# Minibinder mutations against Microviridae VP5

The target is VP5 from the Microviridae, a family of small single-stranded DNA phages, and the sequence used here may be one domain of the protein. Its site combines helix and strand surfaces, with hydrophobic side chains lying among charged ones.

Target sequence: MIMQACAVYDKKVNAYMLPQFFRTRGEAMRAFMDAVNSEQAPWKRHAEDYLFCLLGTYDDSSGVTVNKDVPEILMSAMDCVVLDNNNLSSSAALGSA

Starting binder, 63 residues: SFEELKRRVNSPVDRLVEAGSDEEYARIREELARVIAEFLPPEEAAALFSVAIFKVEMRRYQQ

Folding the sequences together gives this model.
């Protein structure tokens, strides 16, 4: 299965956090939105500093990773905060990733 | 302001989720784009709009 490798980029540190792997871009985006809207990470308090990026793919049948030439920005934490209306699942989605 | 933008996008987002026709969806989608453009420069507005549409589609398929 081809998995999507995604990581949070911290603009203040100029570095990517530890990547996570998702089956789809949509699953990754949903998980990040849920994380920003919870109290589990500082992303909501400092939303202007964080970007959620797609780095590339991982094939779990071959062990091969393929990185993009330039990470693709999927969304910002600020976008998540603007769109927060309490309809999103809270911490459960992150627990399954 | 940020809080006003957050407040202003709630109604169009909810109405897009519930839109019953392509024509209704298209009208509300244009409204959402205009609301966001009142508060943000074009590059940021396009980014937020894309995330908003993703959220709408996620909610429509979850029922």
């Amino acid at each position: 299965m081809i998995m999507q490798a995604c990581a949070v980029y911290d603009k203040k540190v100029n570095a990517y956090m530890l990547p996570q792997f998702f089956r789809t871009r949509g699953e990754a985006m949903r998980a990040f939105m849920d994380a920003v809207n919870s109290e589990q990470a500082p992303w909501k308090r400092h939303a202007e500093d964080y970007l959620f990026c797609l780095l590339g793919t991982y094939d779990d049948s071959s062990g091969v990773t393929v990185n993009k030439d330039v990470p693709e920005i999927l969304m910002s934490a600020m976008d998540c905060v603007v769109l927060d209306n309490n309809n999103l699942s809270s911490s459960a989605a992150l627990g399954s990733a | 302001s940020f809080e006003e933008l957050k407040r202003r996008v709630n109604s169009p987002v909810d109405r897009l989720v519930e839109a019953g026709s392509d024509e209704e969806y298209a009208r509300i989608r244009e409204e959402l784009a205009r609301v966001i453009a009142e508060f943000l420069p074009p590059e940021e507005a396009a980014a937020l709009f894309s995330v908003a549409i993703f959220k709408v589609e996620m909610r429509r398929y979850q029922q």

At the start, binder helix 1 sets Phe2, Leu5 and Lys6 around target Val82. On helix 3, Leu48, Val51 and Ala52 gather around target Leu83, while Phe54, Lys55 and Met58 meet the target helix bearing Gly26, Met29, Arg30 and Met33. Every structure and binding outcome described here is computed rather than measured.

## 1. Tyr61Glu

Once Tyr61Glu is introduced, the predicted interaction with the target strengthens. Neither residue makes a lasting target contact from this position near the end of helix 3, so the contacts do not explain the gain. This candidate becomes the working design.

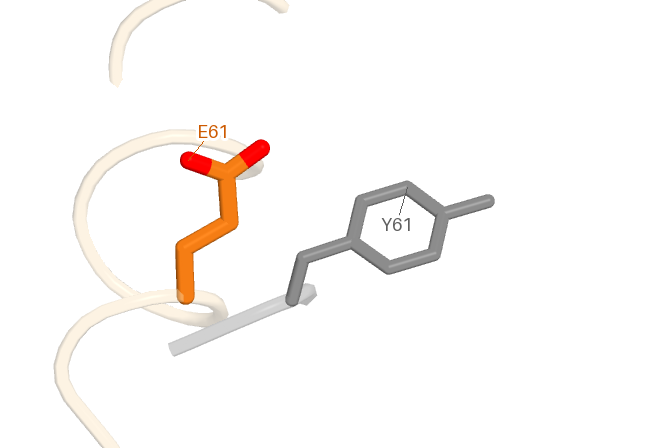
Tyr61Glu, with the old side chain gray and the new one orange; target residues, blue in close-ups, are too distant to appear here. Each close-up shows one of several predicted models, with close polar atoms joined by dashes; only those that persist from model to model count as bonds in the text.

## 2. Ala52Phe + Phe54Leu

Per the model, Ala52Phe + Phe54Leu probably impairs recognition of the target severely. In the working design, Ala52 rests against target Leu83, and Phe54 covers target Gly26, Met29 and Met33. The candidate cannot be placed reliably and is dropped. Crowding at 52 or loss of the ring at 54 could be responsible, but the pair does not separate the two.

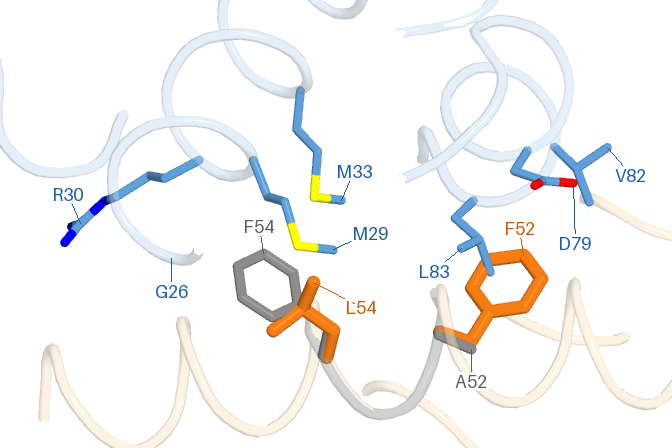
Ala52Phe + Phe54Leu laid onto the earlier design's pose, near target Gly26, Met29, Met33 and Leu83.

## 3. Lys6Met

With Lys6Met, the binder is predicted to underperform the working design. Methionine keeps this helix 1 position against target Val82 and also reaches Asn87. The added contact brings no benefit, the cause of the decline is unclear, and Lys6 stays.

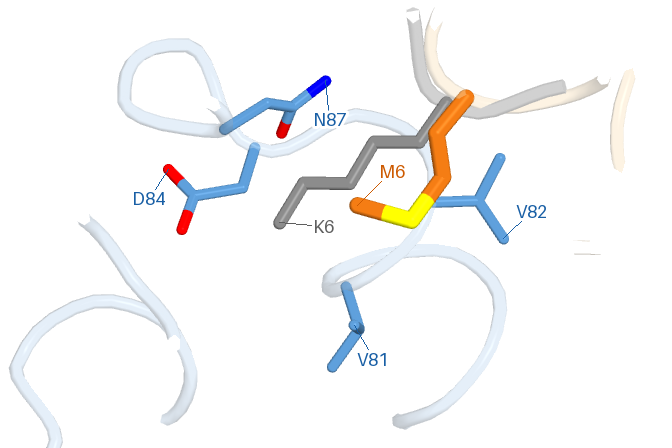
Lys6Met beside target Val81, Val82, Asp84 and Asn87.

## 4. Lys6Arg

After Lys6Arg, the modelled interaction persists essentially unaltered. Arginine lies against target Val82 as lysine does, consistent with one long, positive side chain standing in for another. The mutation is not carried forward.

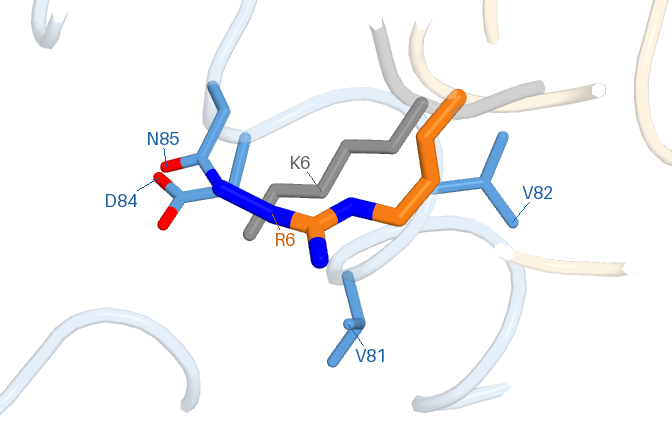
Lys6Arg beside target Val81, Val82, Asp84 and Asn85.

## 5. Asn10Leu

The model suggests that Asn10Leu impairs recognition. Asn10, on binder helix 1, only grazes target Asn85, and leucine finds no stable partner. An amide may suit this polar edge better than a hydrocarbon does, and asparagine is retained.

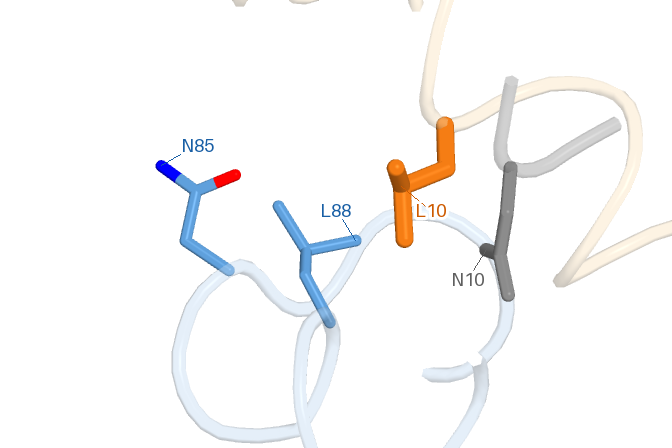
Asn10Leu near target Asn85 and Leu88.

## 6. Ala52Val

Assessed computationally, the Ala52Val candidate performs like the working design. Valine makes less contact with target Leu83 than alanine does, and the binder shifts. Its Asn10 and Val13 now meet target Asn86, the former through a hydrogen bond, and its Glu44 forms a salt bridge with target Lys11. Meanwhile, binder Phe2 and Leu5 lose target Val82, and binder Leu48 loses target Leu83. These changes appear to cancel, and Ala52 stays.

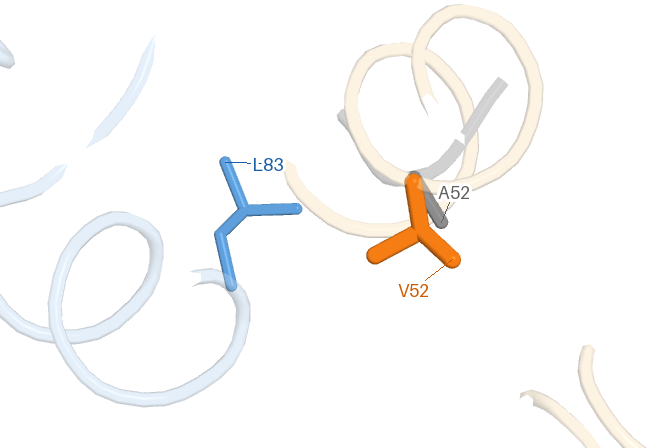
Ala52Val next to target Leu83.

## 7. Phe54Tyr

Once Phe54Tyr is introduced, the predicted interaction weakens sharply. Phenylalanine fits against target Gly26, Met29 and Met33, whereas the tyrosine candidate has no dependable bound arrangement. This nonpolar patch may offer the added hydroxyl neither room nor a hydrogen-bond partner. Phe54 is kept.

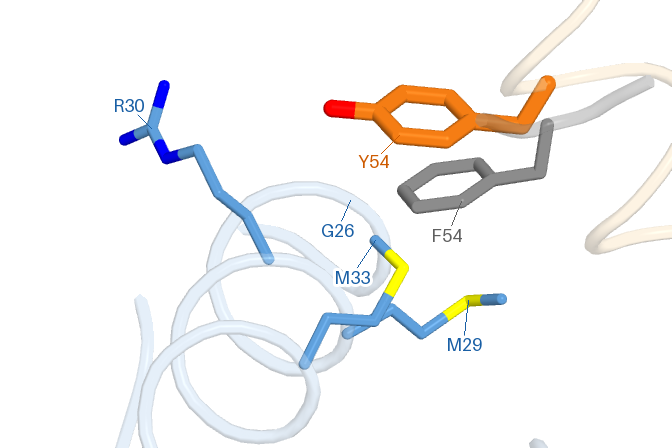
Phe54Tyr with target Gly26, Met29, Arg30 and Met33.

## 8. Lys6Val + Gln62Glu

Per the model, Lys6Val + Gln62Glu probably enhances recognition. Valine preserves the helix 1 contact with target Val82, although binder Phe2 loses target Val81. At the end of helix 3, Gln62 only brushes target Arg30, while the negatively charged Glu62 forms a salt bridge with it. That pairing is a plausible source of the gain, but this candidate alone cannot assign credit. Both mutations enter the working design.

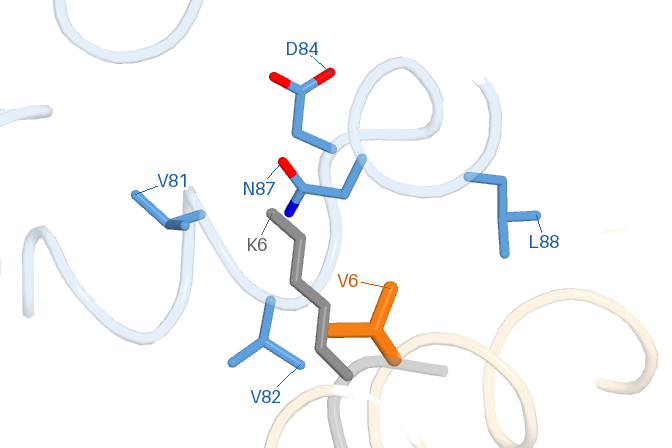
Lys6Val among target Val81, Val82, Asp84, Asn87 and Leu88.

## 9. Val6Lys

With the reversion Val6Lys, the binder is expected to perform like the working design. Either side chain contacts target Val82, and with lysine, binder Phe2 regains target Val81. Since undoing this mutation makes little difference, the preceding gain seems to belong to Gln62Glu. Val6 remains.

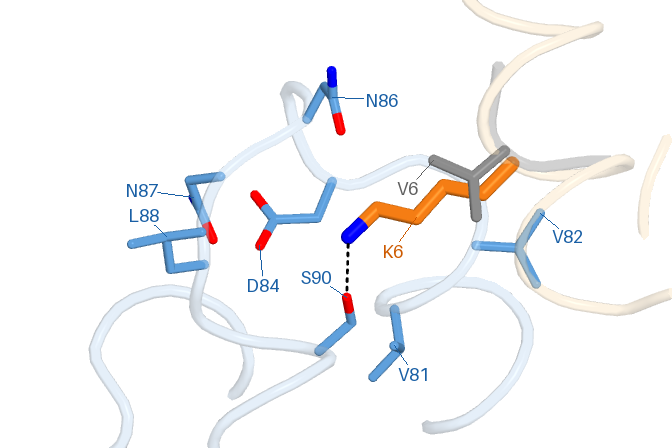
Val6Lys with nearby target residues, including Val81, Val82 and Asp84.

## 10. Glu62Asp

Once Glu62Asp is introduced, the computed interaction stays about the same. Aspartate is one methylene shorter but still forms the salt bridge with target Arg30, which suggests that charge matters more than reach here. The working design keeps Glu62.

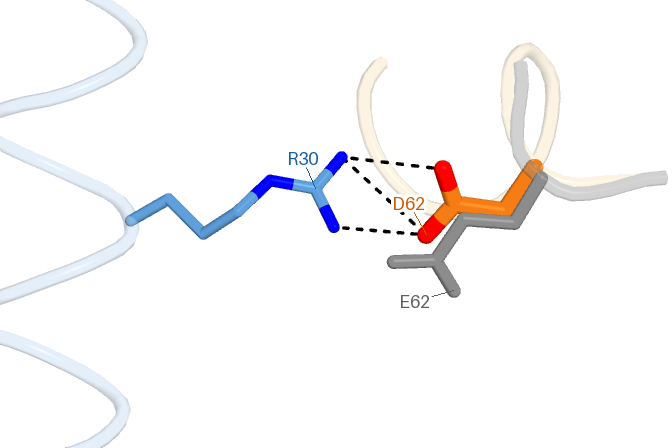
Glu62Asp beside target Arg30.

## 11. Phe54Ala

According to the model, Phe54Ala probably causes a large loss of recognition. Alanine removes the ring that covers target Gly26, Met29 and Met33, and no trustworthy binding mode emerges. A methyl group is presumably too small to fill this patch, and the candidate is set aside.

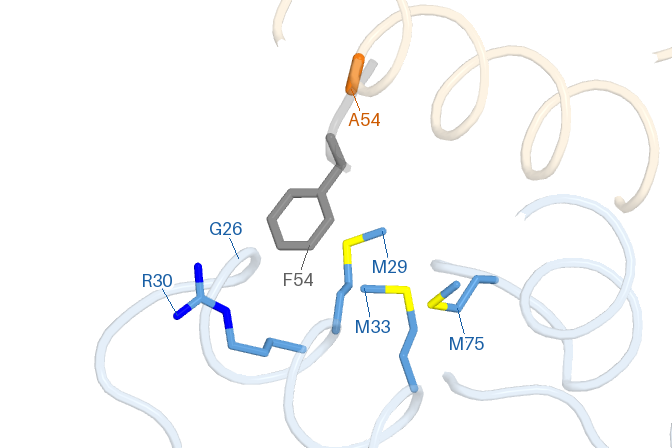
Phe54Ala with target Gly26, Met29, Arg30, Met33 and Met75.

## 12. Lys55Arg

With Lys55Arg, the binder falls far below the working design in predicted binding. Lys55 on helix 3 lies along target Met33 and donates a hydrogen bond to the backbone of target Leu83. Arginine keeps the first contact but loses the bond, perhaps because its broad guanidinium group cannot adopt the required geometry. Lysine stays.

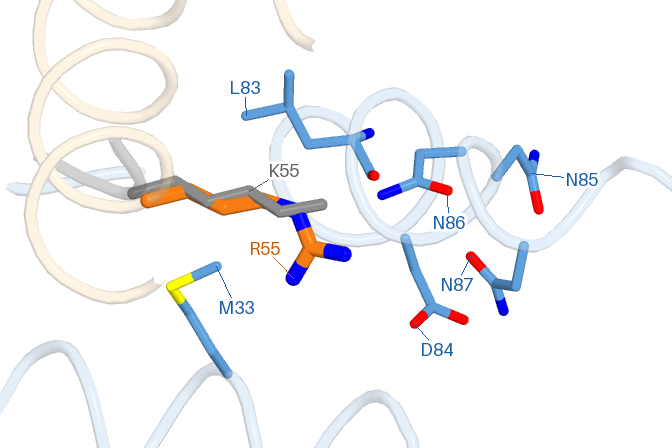
Lys55Arg near target Met33 and the stretch from Leu83 to Asn87.

## 13. Ala47Tyr

After Ala47Tyr, the modelled interaction weakens greatly. Ala47 on helix 3 has only a glancing contact with target Asp79. Tyrosine skims both Asp79 and Ile73 on the target, and binder Phe2 regains target Val81. The large, rigid ring may be unable to settle here, though these contacts do not account for the size of the loss. The mutation is dropped.

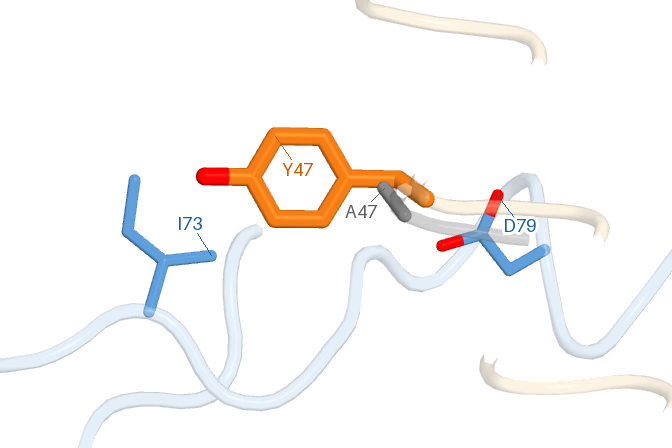
Ala47Tyr beside target Ile73 and Asp79.

## 14. Leu5Met

Per the model, Leu5Met probably enhances recognition. Methionine makes less contact with target Val82 than leucine does, but binder Asn10 gains a hydrogen bond to the Val82 backbone and a contact with target Leu83. The benefit may therefore be indirect, with the flexible side chain letting helix 1 sit more favorably. Met5 joins the working design.

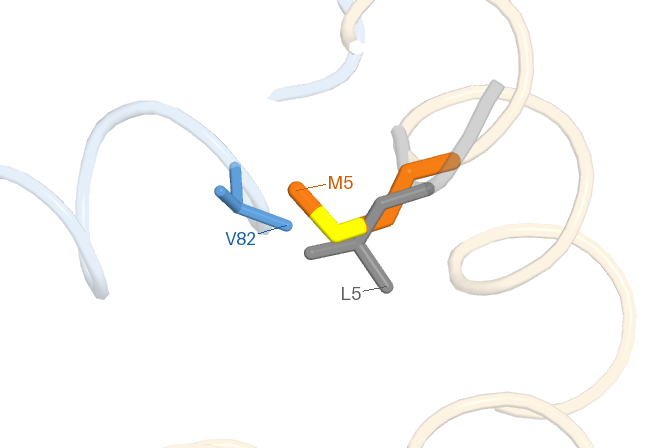
Leu5Met next to target Val82.

## 15. Ala47Leu

Assessed computationally, the Ala47Leu candidate outperforms the working design. Where alanine scarcely reaches target Asp79, leucine nestles against Ile73 and Met75 on a target strand. Covering these hydrophobic side chains likely outweighs the lost contact between binder Asn10 and target Leu83. Leu47 is carried forward.

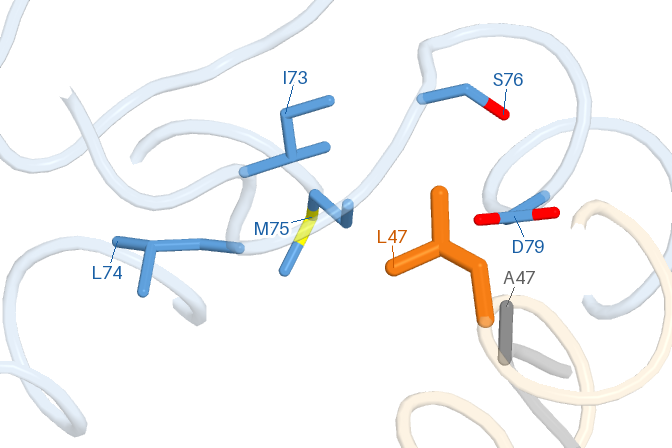
Ala47Leu with target Ile73, Leu74, Met75, Ser76 and Asp79.

## 16. Leu47Tyr + Glu62Gly

Once Leu47Tyr + Glu62Gly is introduced, the predicted interaction weakens drastically. The pair replaces the leucine that meets target Ile73 and Met75 and removes the carboxylate that pairs with target Arg30. The binder's placement becomes uncertain, and either mutation could contribute. Neither is kept.

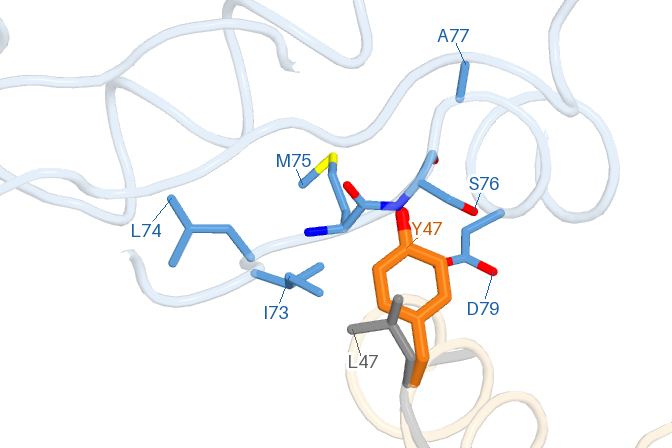
Leu47Tyr, with the candidate laid onto the earlier design's pose, near target Ile73, Met75 and Asp79.

## 17. Leu47Tyr

The model indicates that Leu47Tyr alone probably impairs recognition severely. Tyrosine trades leucine's close fit with target Ile73 and Met75 for marginal contacts with Ile73 and Asp79, again suggesting that the ring has an unsuitable shape. This mutation is enough for a large loss, so the effect of Glu62Gly remains unknown. Leu47 stays.

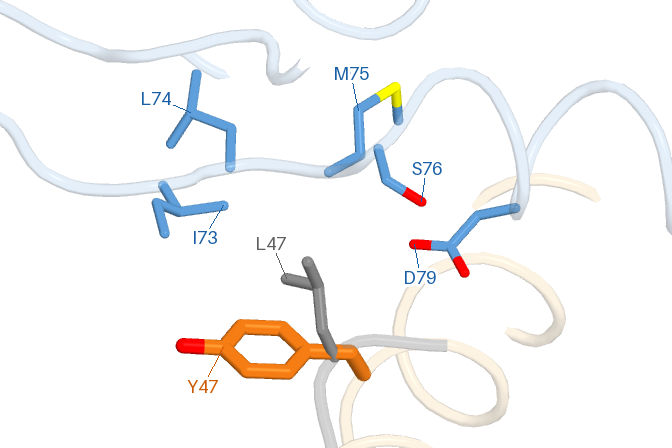
Leu47Tyr beside target Ile73, Leu74, Met75, Ser76 and Asp79.

## The final design and what the target wants

The best design overall is candidate 15, which carries Leu5Met + Lys6Val + Ala47Leu + Tyr61Glu + Gln62Glu. It is predicted to bind far better than the start, and its interface is modelled with confidence.

Final sequence: SFEEMVRRVNSPVDRLVEAGSDEEYARIREELARVIAEFLPPEEAALLFSVAIFKVEMRREEQ

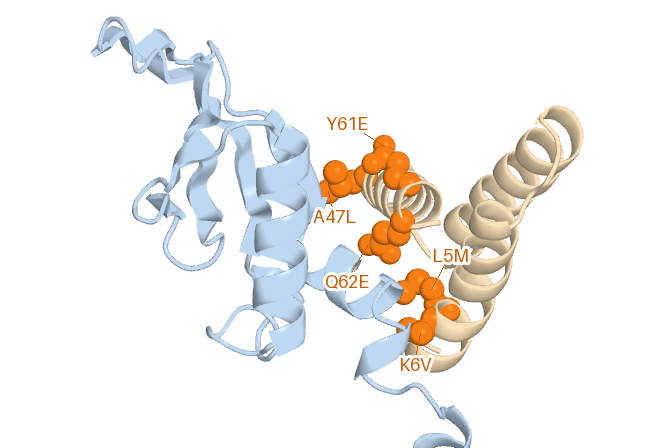
The final complex, with the target pale blue, the binder pale orange and side chains that differ from the start as orange spheres.

The predictions favor an interface carried largely by binder helix 3. They prefer phenylalanine at 54 over target Gly26, Met29 and Met33, lysine at 55 to reach the target Leu83 backbone, and leucine at 47 against target Ile73 and Met75. Either acidic residue at 62 pairs with target Arg30, and glutamate is favored over tyrosine at 61 without a steady contact. Alanine suffices at 52, while binder Leu48, Val51 and Met58 supply nonpolar contacts that no candidate varies.

On binder helix 1, Phe2, Val6 and Val9 surround target Val82, and Asn10 and Asp14 hydrogen-bond to the target's Val82 backbone and Asn85, respectively. The predictions prefer methionine to leucine at 5 and accept valine, lysine or arginine at 6. They disfavor methionine at 6 and leucine at 10, and they weigh most heavily against tyrosine at 47, tyrosine or alanine at 54, and arginine at 55.